# Fitting a minibinder to a plant TIR domain

This site poses a problem of mixed chemistry: exposed leucines and aromatic rings lie among arginines, aspartates and backbone groups that need new partners when they give up water. The target is a TIR domain-containing protein from the mimosoid clade, and the binder is a helical protein of 68 residues.

Target sequence: MKMGLRTKIWHNVAGSATCDVFINHRTVDTRRTVVRFLYDHLKQRGYKPFLDEENLRPGDRLLDTIDKSIRGCNVGVAVFSPRYSDSYFCLHELSLLVESKKPIIPIFYDVKPSQLRVMGSGIFSCSKKDLKRFNLAIEEAKCIVGLPFDSSKDDWSELVRKASNAVMSKLHDERMMMS

Starting binder: MSSDAEYEAFRDFARAFLRRRGEDTELGELFAEALFRLISIDGWPDETVLLYEEVRDAYFKYLVREQR

Here is the predicted structure of the unmutated complex.
Amino acid sequence: MKMGLRTKIWHNVAGSATCDVFINHRTVDTRRTVVRFLYDHLKQRGYKPFLDEENLRPGDRLLDTIDKSIRGCNVGVAVFSPRYSDSYFCLHELSLLVESKKPIIPIFYDVKPSQLRVMGSGIFSCSKKDLKRFNLAIEEAKCIVGLPFDSSKDDWSELVRKASNAVMSKLHDERMMMS
Amino acid sequence: MSSDAEYEAFRDFARAFLRRRGEDTELGELFAEALFRLISIDGWPDETVLLYEEVRDAYFKYLVREQR
């Protein structure tokens, strides 16, 4: 099915970005099925989501591609989870989203905002500057109204629907702000 | 393709890479290539996905440091 006129108009307005939506998540906690369903749902609606499992290709320079995708996106989706904040990769991506002043839709996947903090334990090690940067990004994200999800009780399809609707609403808001 | 074979190949690489953190450049380039040769992580056990993310974190941190 070709894109409808409304979706085509949205695509054209947002088409200057490398991707419309950058999805940031900790795979071990969220398993690609939740994030993968959101990715597929957005693609089916004609948007350009970025997910590293789907959009990184052989020959891509990892850091450059990630940084360009974040700087070029219109909306970030940050999927916070119990082991999210012990990943350098996740925290760097979040920090860049915040520093680039991207609108962020938080998903609190099996975690409450109060439980999010940067832990410098295990193999995770970073400079004081990085730790400060990551903590600032986490504190900023905790202040944003997000979508809670309890994987033992809640319906995945409802999370995907709510997240997709929040993304589309933010993309619409970004288009109106640019006009 | 058998997910068991994919797990074993990746786990061997990840262990070698993490043991040689002080020589990240060569293993980092091998990780970048290996990352895109994986057919799927869908069926991987949690411990293998965790290793994947640890290798990715270590390599990405190295890349950020190299940028400076």

Every structure here, and every verdict on binding, is computed rather than measured. Each mutant carries one or more swaps in the current lead, the best binder so far.

## Helix 3 and the loop before it

We begin with p.Phe36Met/p.Pro45Ala/p.Asp46Gly/p.Asp57Leu. Binder Phe36 rests on target Leu56, Arg57 and Pro58, while Pro45 grazes target Arg31 and Asp46 salt-bridges it. Binder Asp57 hydrogen-bonds to target Ser87 and the backbone of Tyr88 and Phe89. According to the prediction, this mutant binds far worse than the start. No reliable pose emerges. Leucine cannot make the aspartate's hydrogen bonds, but any of the swaps may contribute.

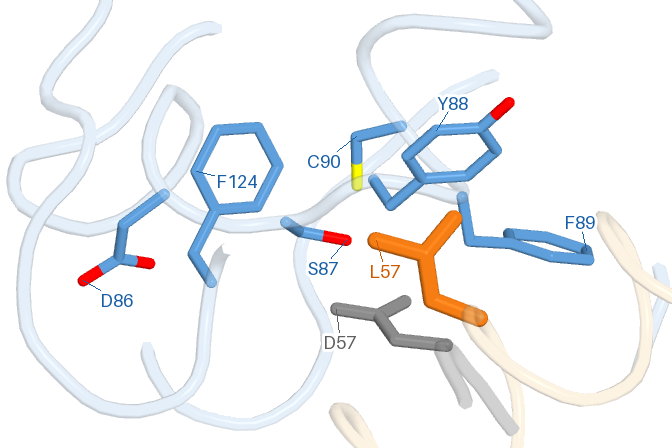
p.Asp57Leu laid onto the earlier pose near target Ser87, Tyr88 and Phe89, with the old side chain gray, the new orange and target residues blue. Here and below, any dashes link polar atoms that lie close in one sampled model; the discussion ignores those that don't recur across predictions.

In p.Phe60Val/p.Gln67Arg, the old phenylalanine lies against target Leu62, Leu63, Tyr88, Phe89 and His92, and the glutamine against target Leu63. Predicted affinity turns out higher, making this the current lead. Valine keeps that patch except target Leu63, which the arginine touches while adding salt bridges to target Asp64 and Asp67. Charge pairing is a plausible explanation, though neither swap is tested alone.

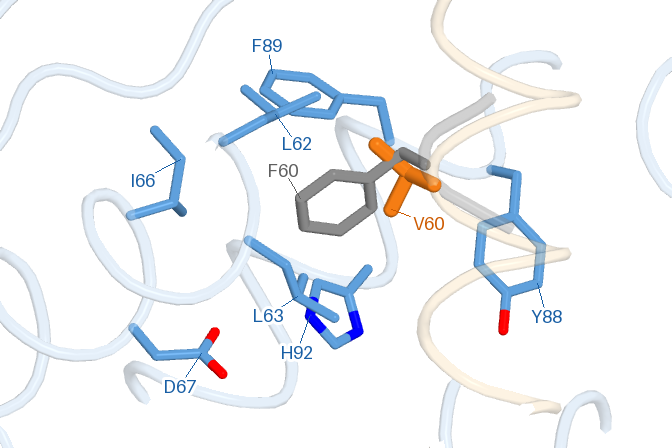
p.Phe60Val beside target Leu62, Tyr88, Phe89 and His92.

Next comes p.Ile41Leu/p.Lys61Tyr/p.Leu63Tyr/p.Arg67His. Binder Ile41 bonds through its backbone to target Arg31, and Lys61 contacts target Tyr88 and Ser125. Binder Leu63 and the salt-bridging Arg67 both touch target Leu63. The model expects binding to fall. The tyrosines reach target Phe124 and Asp64 respectively, but histidine finds no stable partner, probably because it is shorter than arginine and mostly neutral.

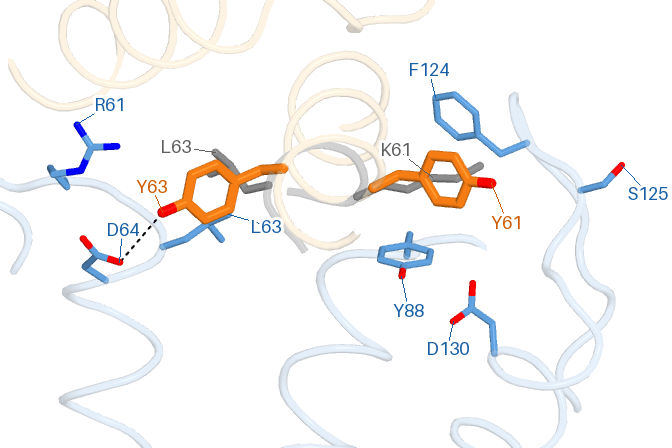
p.Lys61Tyr/p.Leu63Tyr near target Leu63, Asp64, Tyr88 and Phe124.

The swap p.Val64Ala trims a helix 3 side chain that leans on target Leu63. This mutant is predicted to bind worse than the current lead. Alanine only brushes target Leu63 and Tyr88, suggesting that valine's methyl groups provide useful hydrophobic burial.

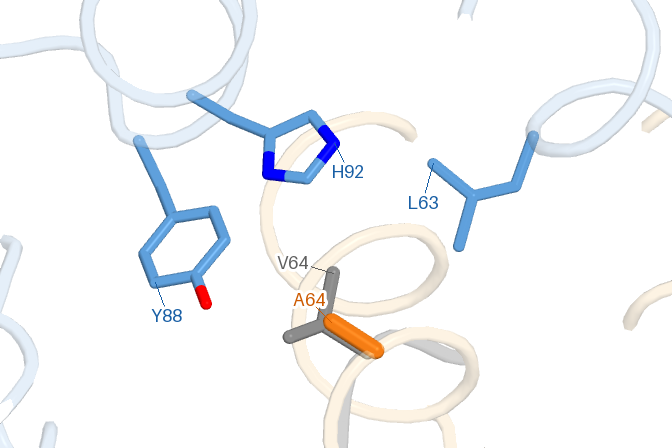
p.Val64Ala beside target Leu63, Tyr88 and His92.

In p.Glu29Arg/p.Arg37Met/p.Glu53Ser/p.Arg67Leu, binder Glu29 and Arg37 merely skim the target, whereas Arg67 holds its aspartate partners. Binder Glu53 salt-bridges target Arg26 and hydrogen-bonds to the backbone of target Thr27 and Val28. Computed affinity comes out far lower, and the binder cannot be placed confidently. Removing two charged anchors from helix 3 at once is the likeliest cause.

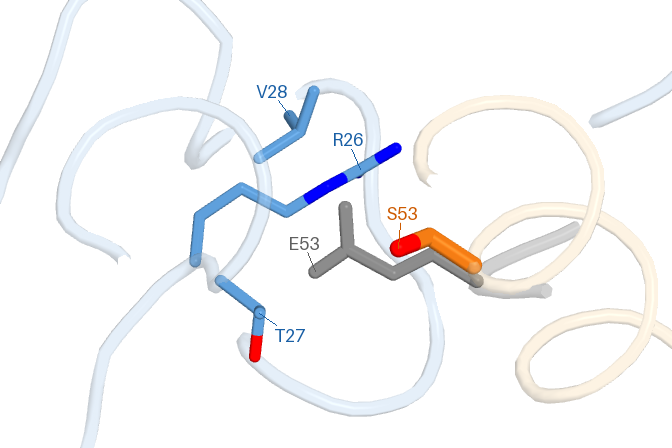
p.Glu53Ser facing target Arg26, Thr27 and Val28.

With p.Ile41Glu/p.Asp57Asn/p.Leu63Gly/p.Arg67Gln, the old residues engage, in order, target Arg31, the Ser87 to Phe89 segment, Leu63 and the aspartate pair. The model expects binding to fall sharply, and gives no dependable pose. Asparagine keeps aspartate's shape but lacks the charge that suits backbone amides, and glycine may loosen the helix. We cannot separate these effects from the other swaps.

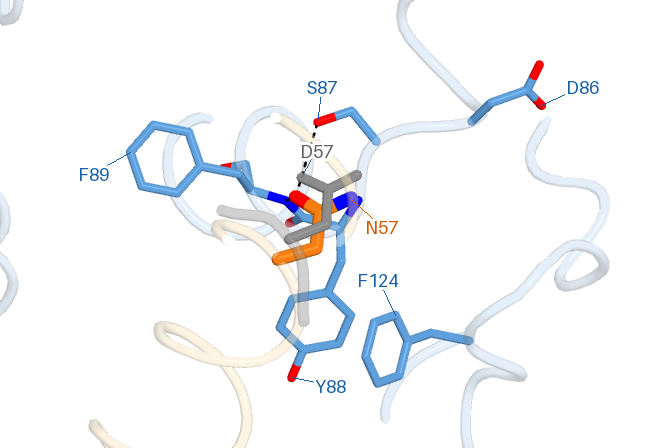
p.Asp57Asn beside target Ser87, Tyr88 and Phe89.

The swap p.Val60Ala shortens the side chain that sits among target Leu62, Tyr88, Phe89 and His92. According to the prediction, it binds worse than the current lead. Alanine reaches only target Phe89, and the distant salt bridge from binder Asp42 to target Arg36 also disappears. A lone methyl seems too small for this patch.

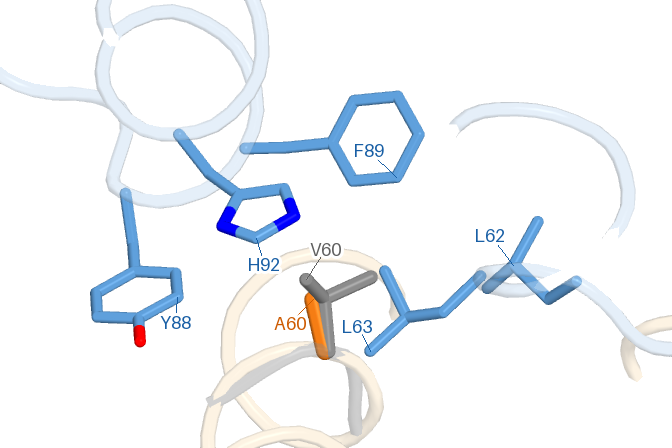
p.Val60Ala among target Leu62, Tyr88, Phe89 and His92.

## The end of helix 2

Consider p.Glu33Trp/p.Arg37Phe/p.Leu63Gln/p.Arg67Lys. Binder Glu33 has no regular partner, Arg37 grazes target Pro58, Leu63 meets target Leu63, and Arg67 bridges target Asp64 and Asp67. Modelled affinity turns out lower. The aromatics add no contact, glutamine preserves the packing, and lysine loses the salt bridges. Fresh contacts elsewhere with target Arg61 and Leu62 apparently do not compensate. Binder position 67 may need arginine's reach and forked head as well as its charge.

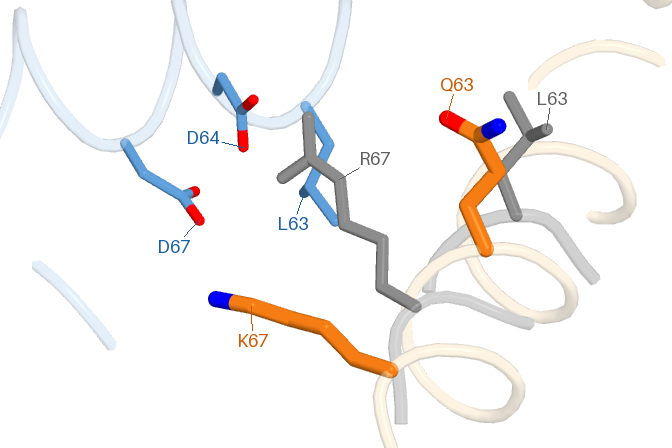
p.Leu63Gln/p.Arg67Lys near target Leu63, Asp64 and Asp67.

The swap p.Arg37Gly removes that loop side chain grazing target Pro58. The model expects binding to rise greatly, and this becomes the current lead. The pose shifts: glycine lies lightly against target Ile9, Glu53, Leu56 and Arg57, while binder Glu6 gains packing against target Arg61 and Leu62 and a hydrogen bond to the latter's backbone. Some contact with target Arg32 and His92 is lost. Glycine's flexibility, or the removal of a bulky cation near target Arg57, may let the binder settle better.

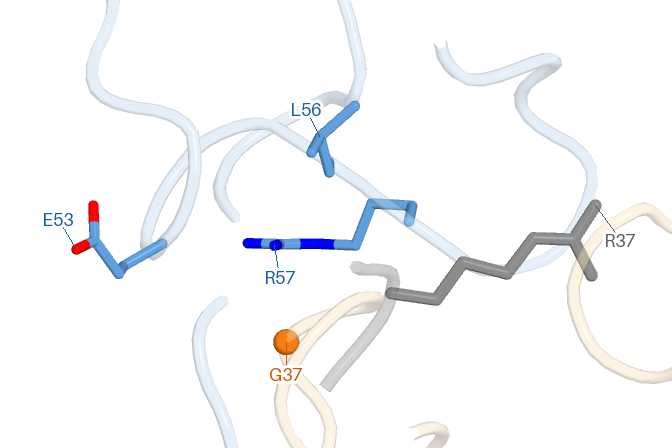
p.Arg37Gly, with the old binder laid onto the new pose, near target Glu53, Leu56 and Arg57.

## Across the helices

In p.Glu54Gln, the original helix 3 glutamate has no lasting contact with the target. The mutant is predicted to bind much like the current lead, and is not kept. Glutamine finds no partner either, so this charge seems to matter little.

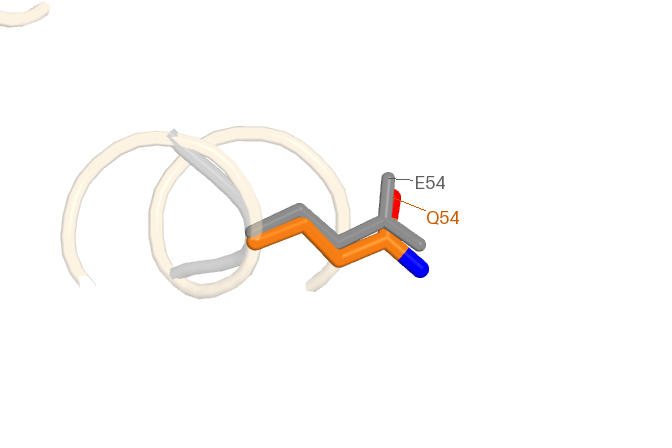
p.Glu54Gln, with no target residue close enough to draw.

For p.Glu6His/p.Glu29Asp/p.Leu30Glu/p.Arg68Tyr, binder Glu6 starts against target Arg61 and Leu62, Glu29 brushes target Arg6, Leu30 covers target Leu5 and Arg6, and binder Arg68 is free. Predicted affinity turns out much lower. Histidine retains only target Arg61, and the other replacements make no sustained contact. Losing the bond to the target Leu62 backbone and putting a charge in place of a packing leucine could both be costly.

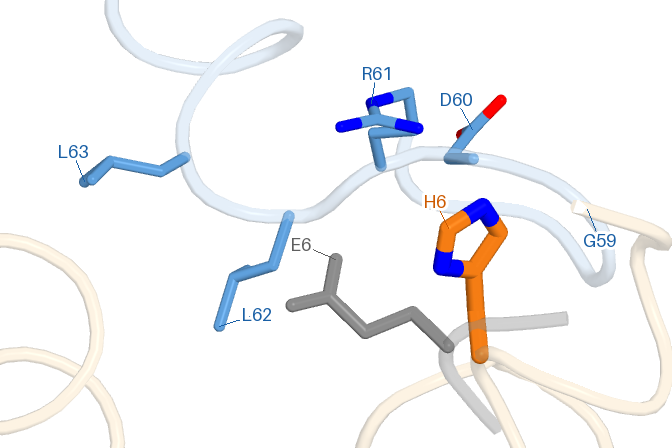
p.Glu6His beside target Arg61 and Leu62.

In p.Leu38Ile/p.Asp57Ala, the leucine touches target Pro58 and pairs backbones with target Ile9, while the aspartate bonds to target Ser87, Tyr88 and Phe89. The model expects binding to fall. Both replacements still pack, but the hydrogen bonds at both positions vanish, suggesting that nonpolar contact cannot stand in for them.

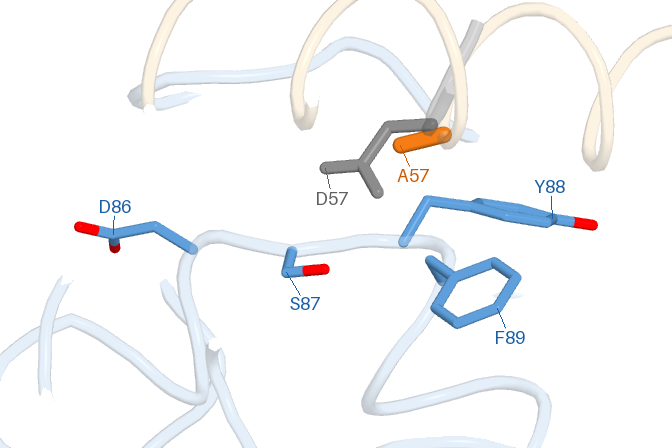
p.Asp57Ala next to target Ser87, Tyr88 and Phe89.

Now take p.Glu33Asp/p.Ser40Phe/p.Glu53Asp/p.Val64Leu. In the shifted pose, binder Glu33 salt-bridges target Arg6 and Ser40 pairs backbones with target Thr7. Binder Glu53 still grips target Arg26 to Val28, and Val64 meets target Leu63. According to the prediction, this mutant binds worse. Phenylalanine moves onto target Arg32 and Arg36, and leucine adds target Tyr88 and His92. However, binder Asp33 loses its partner, and Asp53 keeps only the salt bridge. The shorter acids probably lack the necessary reach.

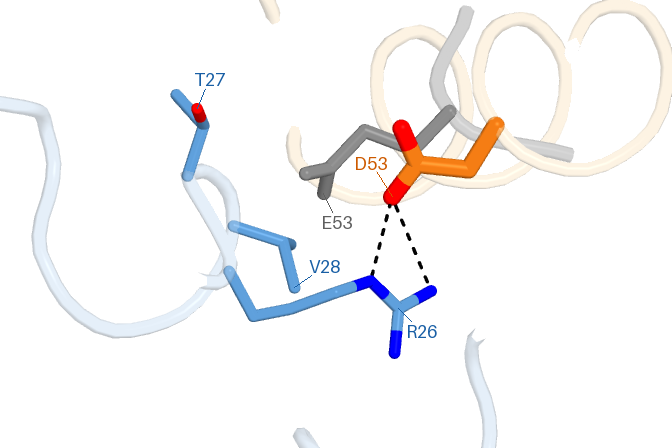
p.Glu53Asp facing target Arg26, Thr27 and Val28.

## The loop facing the target's arginines

The swap p.Pro45Ser replaces a proline in glancing contact with target Leu5 and Arg31. Computed affinity is essentially unchanged, so the current lead stays. Serine still brushes target Arg31, and the ring appears dispensable.

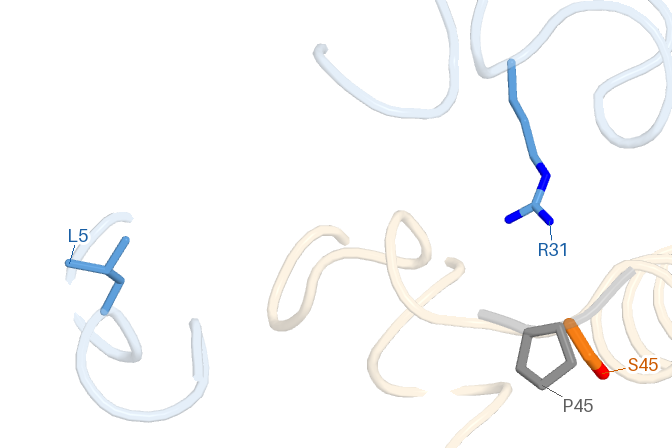
p.Pro45Ser near target Leu5 and Arg31.

In p.Ile41Val/p.Gly43Asp/p.Trp44Phe/p.Lys61Ala, binder Ile41 skims target Thr27 and Arg31, and binder Gly43 has no partner. The tryptophan contacts target Leu5 and Arg31, and the lysine target Tyr88, Ser125 and Cys126. The model expects binding to rise, and all these swaps are kept. The valine backbone now bonds to target Arg31, and the phenylalanine backbone to target Arg31 and Arg32. The new aspartate only grazes target Arg32, alanine retains target Tyr88, and binder Asp46 gains a salt bridge to target Arg83. A better-seated loop may explain the gain, though no single swap can claim it.

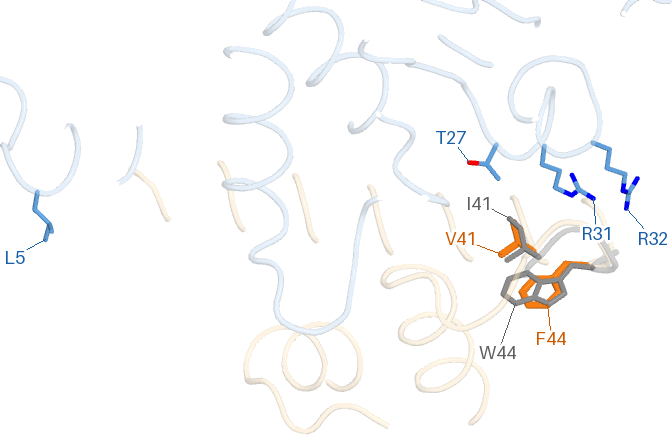
p.Ile41Val/p.Trp44Phe near target Leu5, Thr27, Arg31 and Arg32.

## The whole interface

The best design carries p.Arg37Gly/p.Ile41Val/p.Gly43Asp/p.Trp44Phe/p.Phe60Val/p.Lys61Ala/p.Gln67Arg. It has a confidently modelled interface and is predicted to bind far better than the start.

Final binder: MSSDAEYEAFRDFARAFLRRRGEDTELGELFAEALFGLISVDDFPDETVLLYEEVRDAYVAYLVRERR

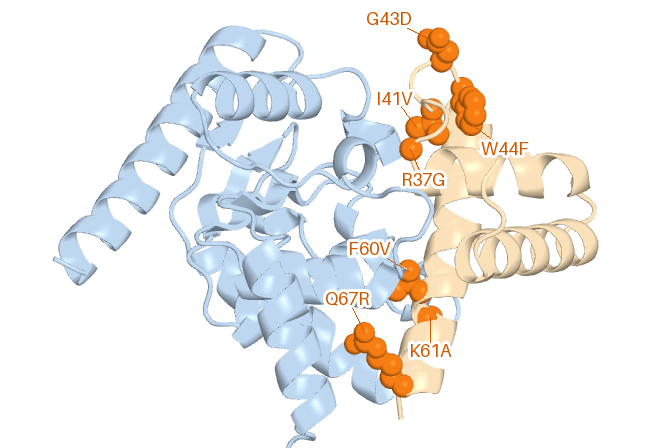
The final complex, with the target pale blue, the binder pale orange and side chains that differ from the start as orange spheres.

The predictions favor a binder whose helix 3 combines charged anchors with modest hydrophobic packing. That means glutamate at 53 and aspartate at 57 to meet target backbone, arginine at 67 for the aspartate pair, and valine over alanine at 60 and 64. Elsewhere they favor glycine at 37, glutamate at 6, and a loop offering backbone carbonyls and the acids Asp42 and Asp46 to the target's arginines. Binder positions 45 and 54 tolerate the swaps tried.

The predictions argue against shortening or neutralizing the charged anchors, and against counting on extra bulk to replace hydrogen bonds. Single swaps support the preferences at 37, 60 and 64, while those for the charged anchors and the loop are inferred from contacts and combined swaps.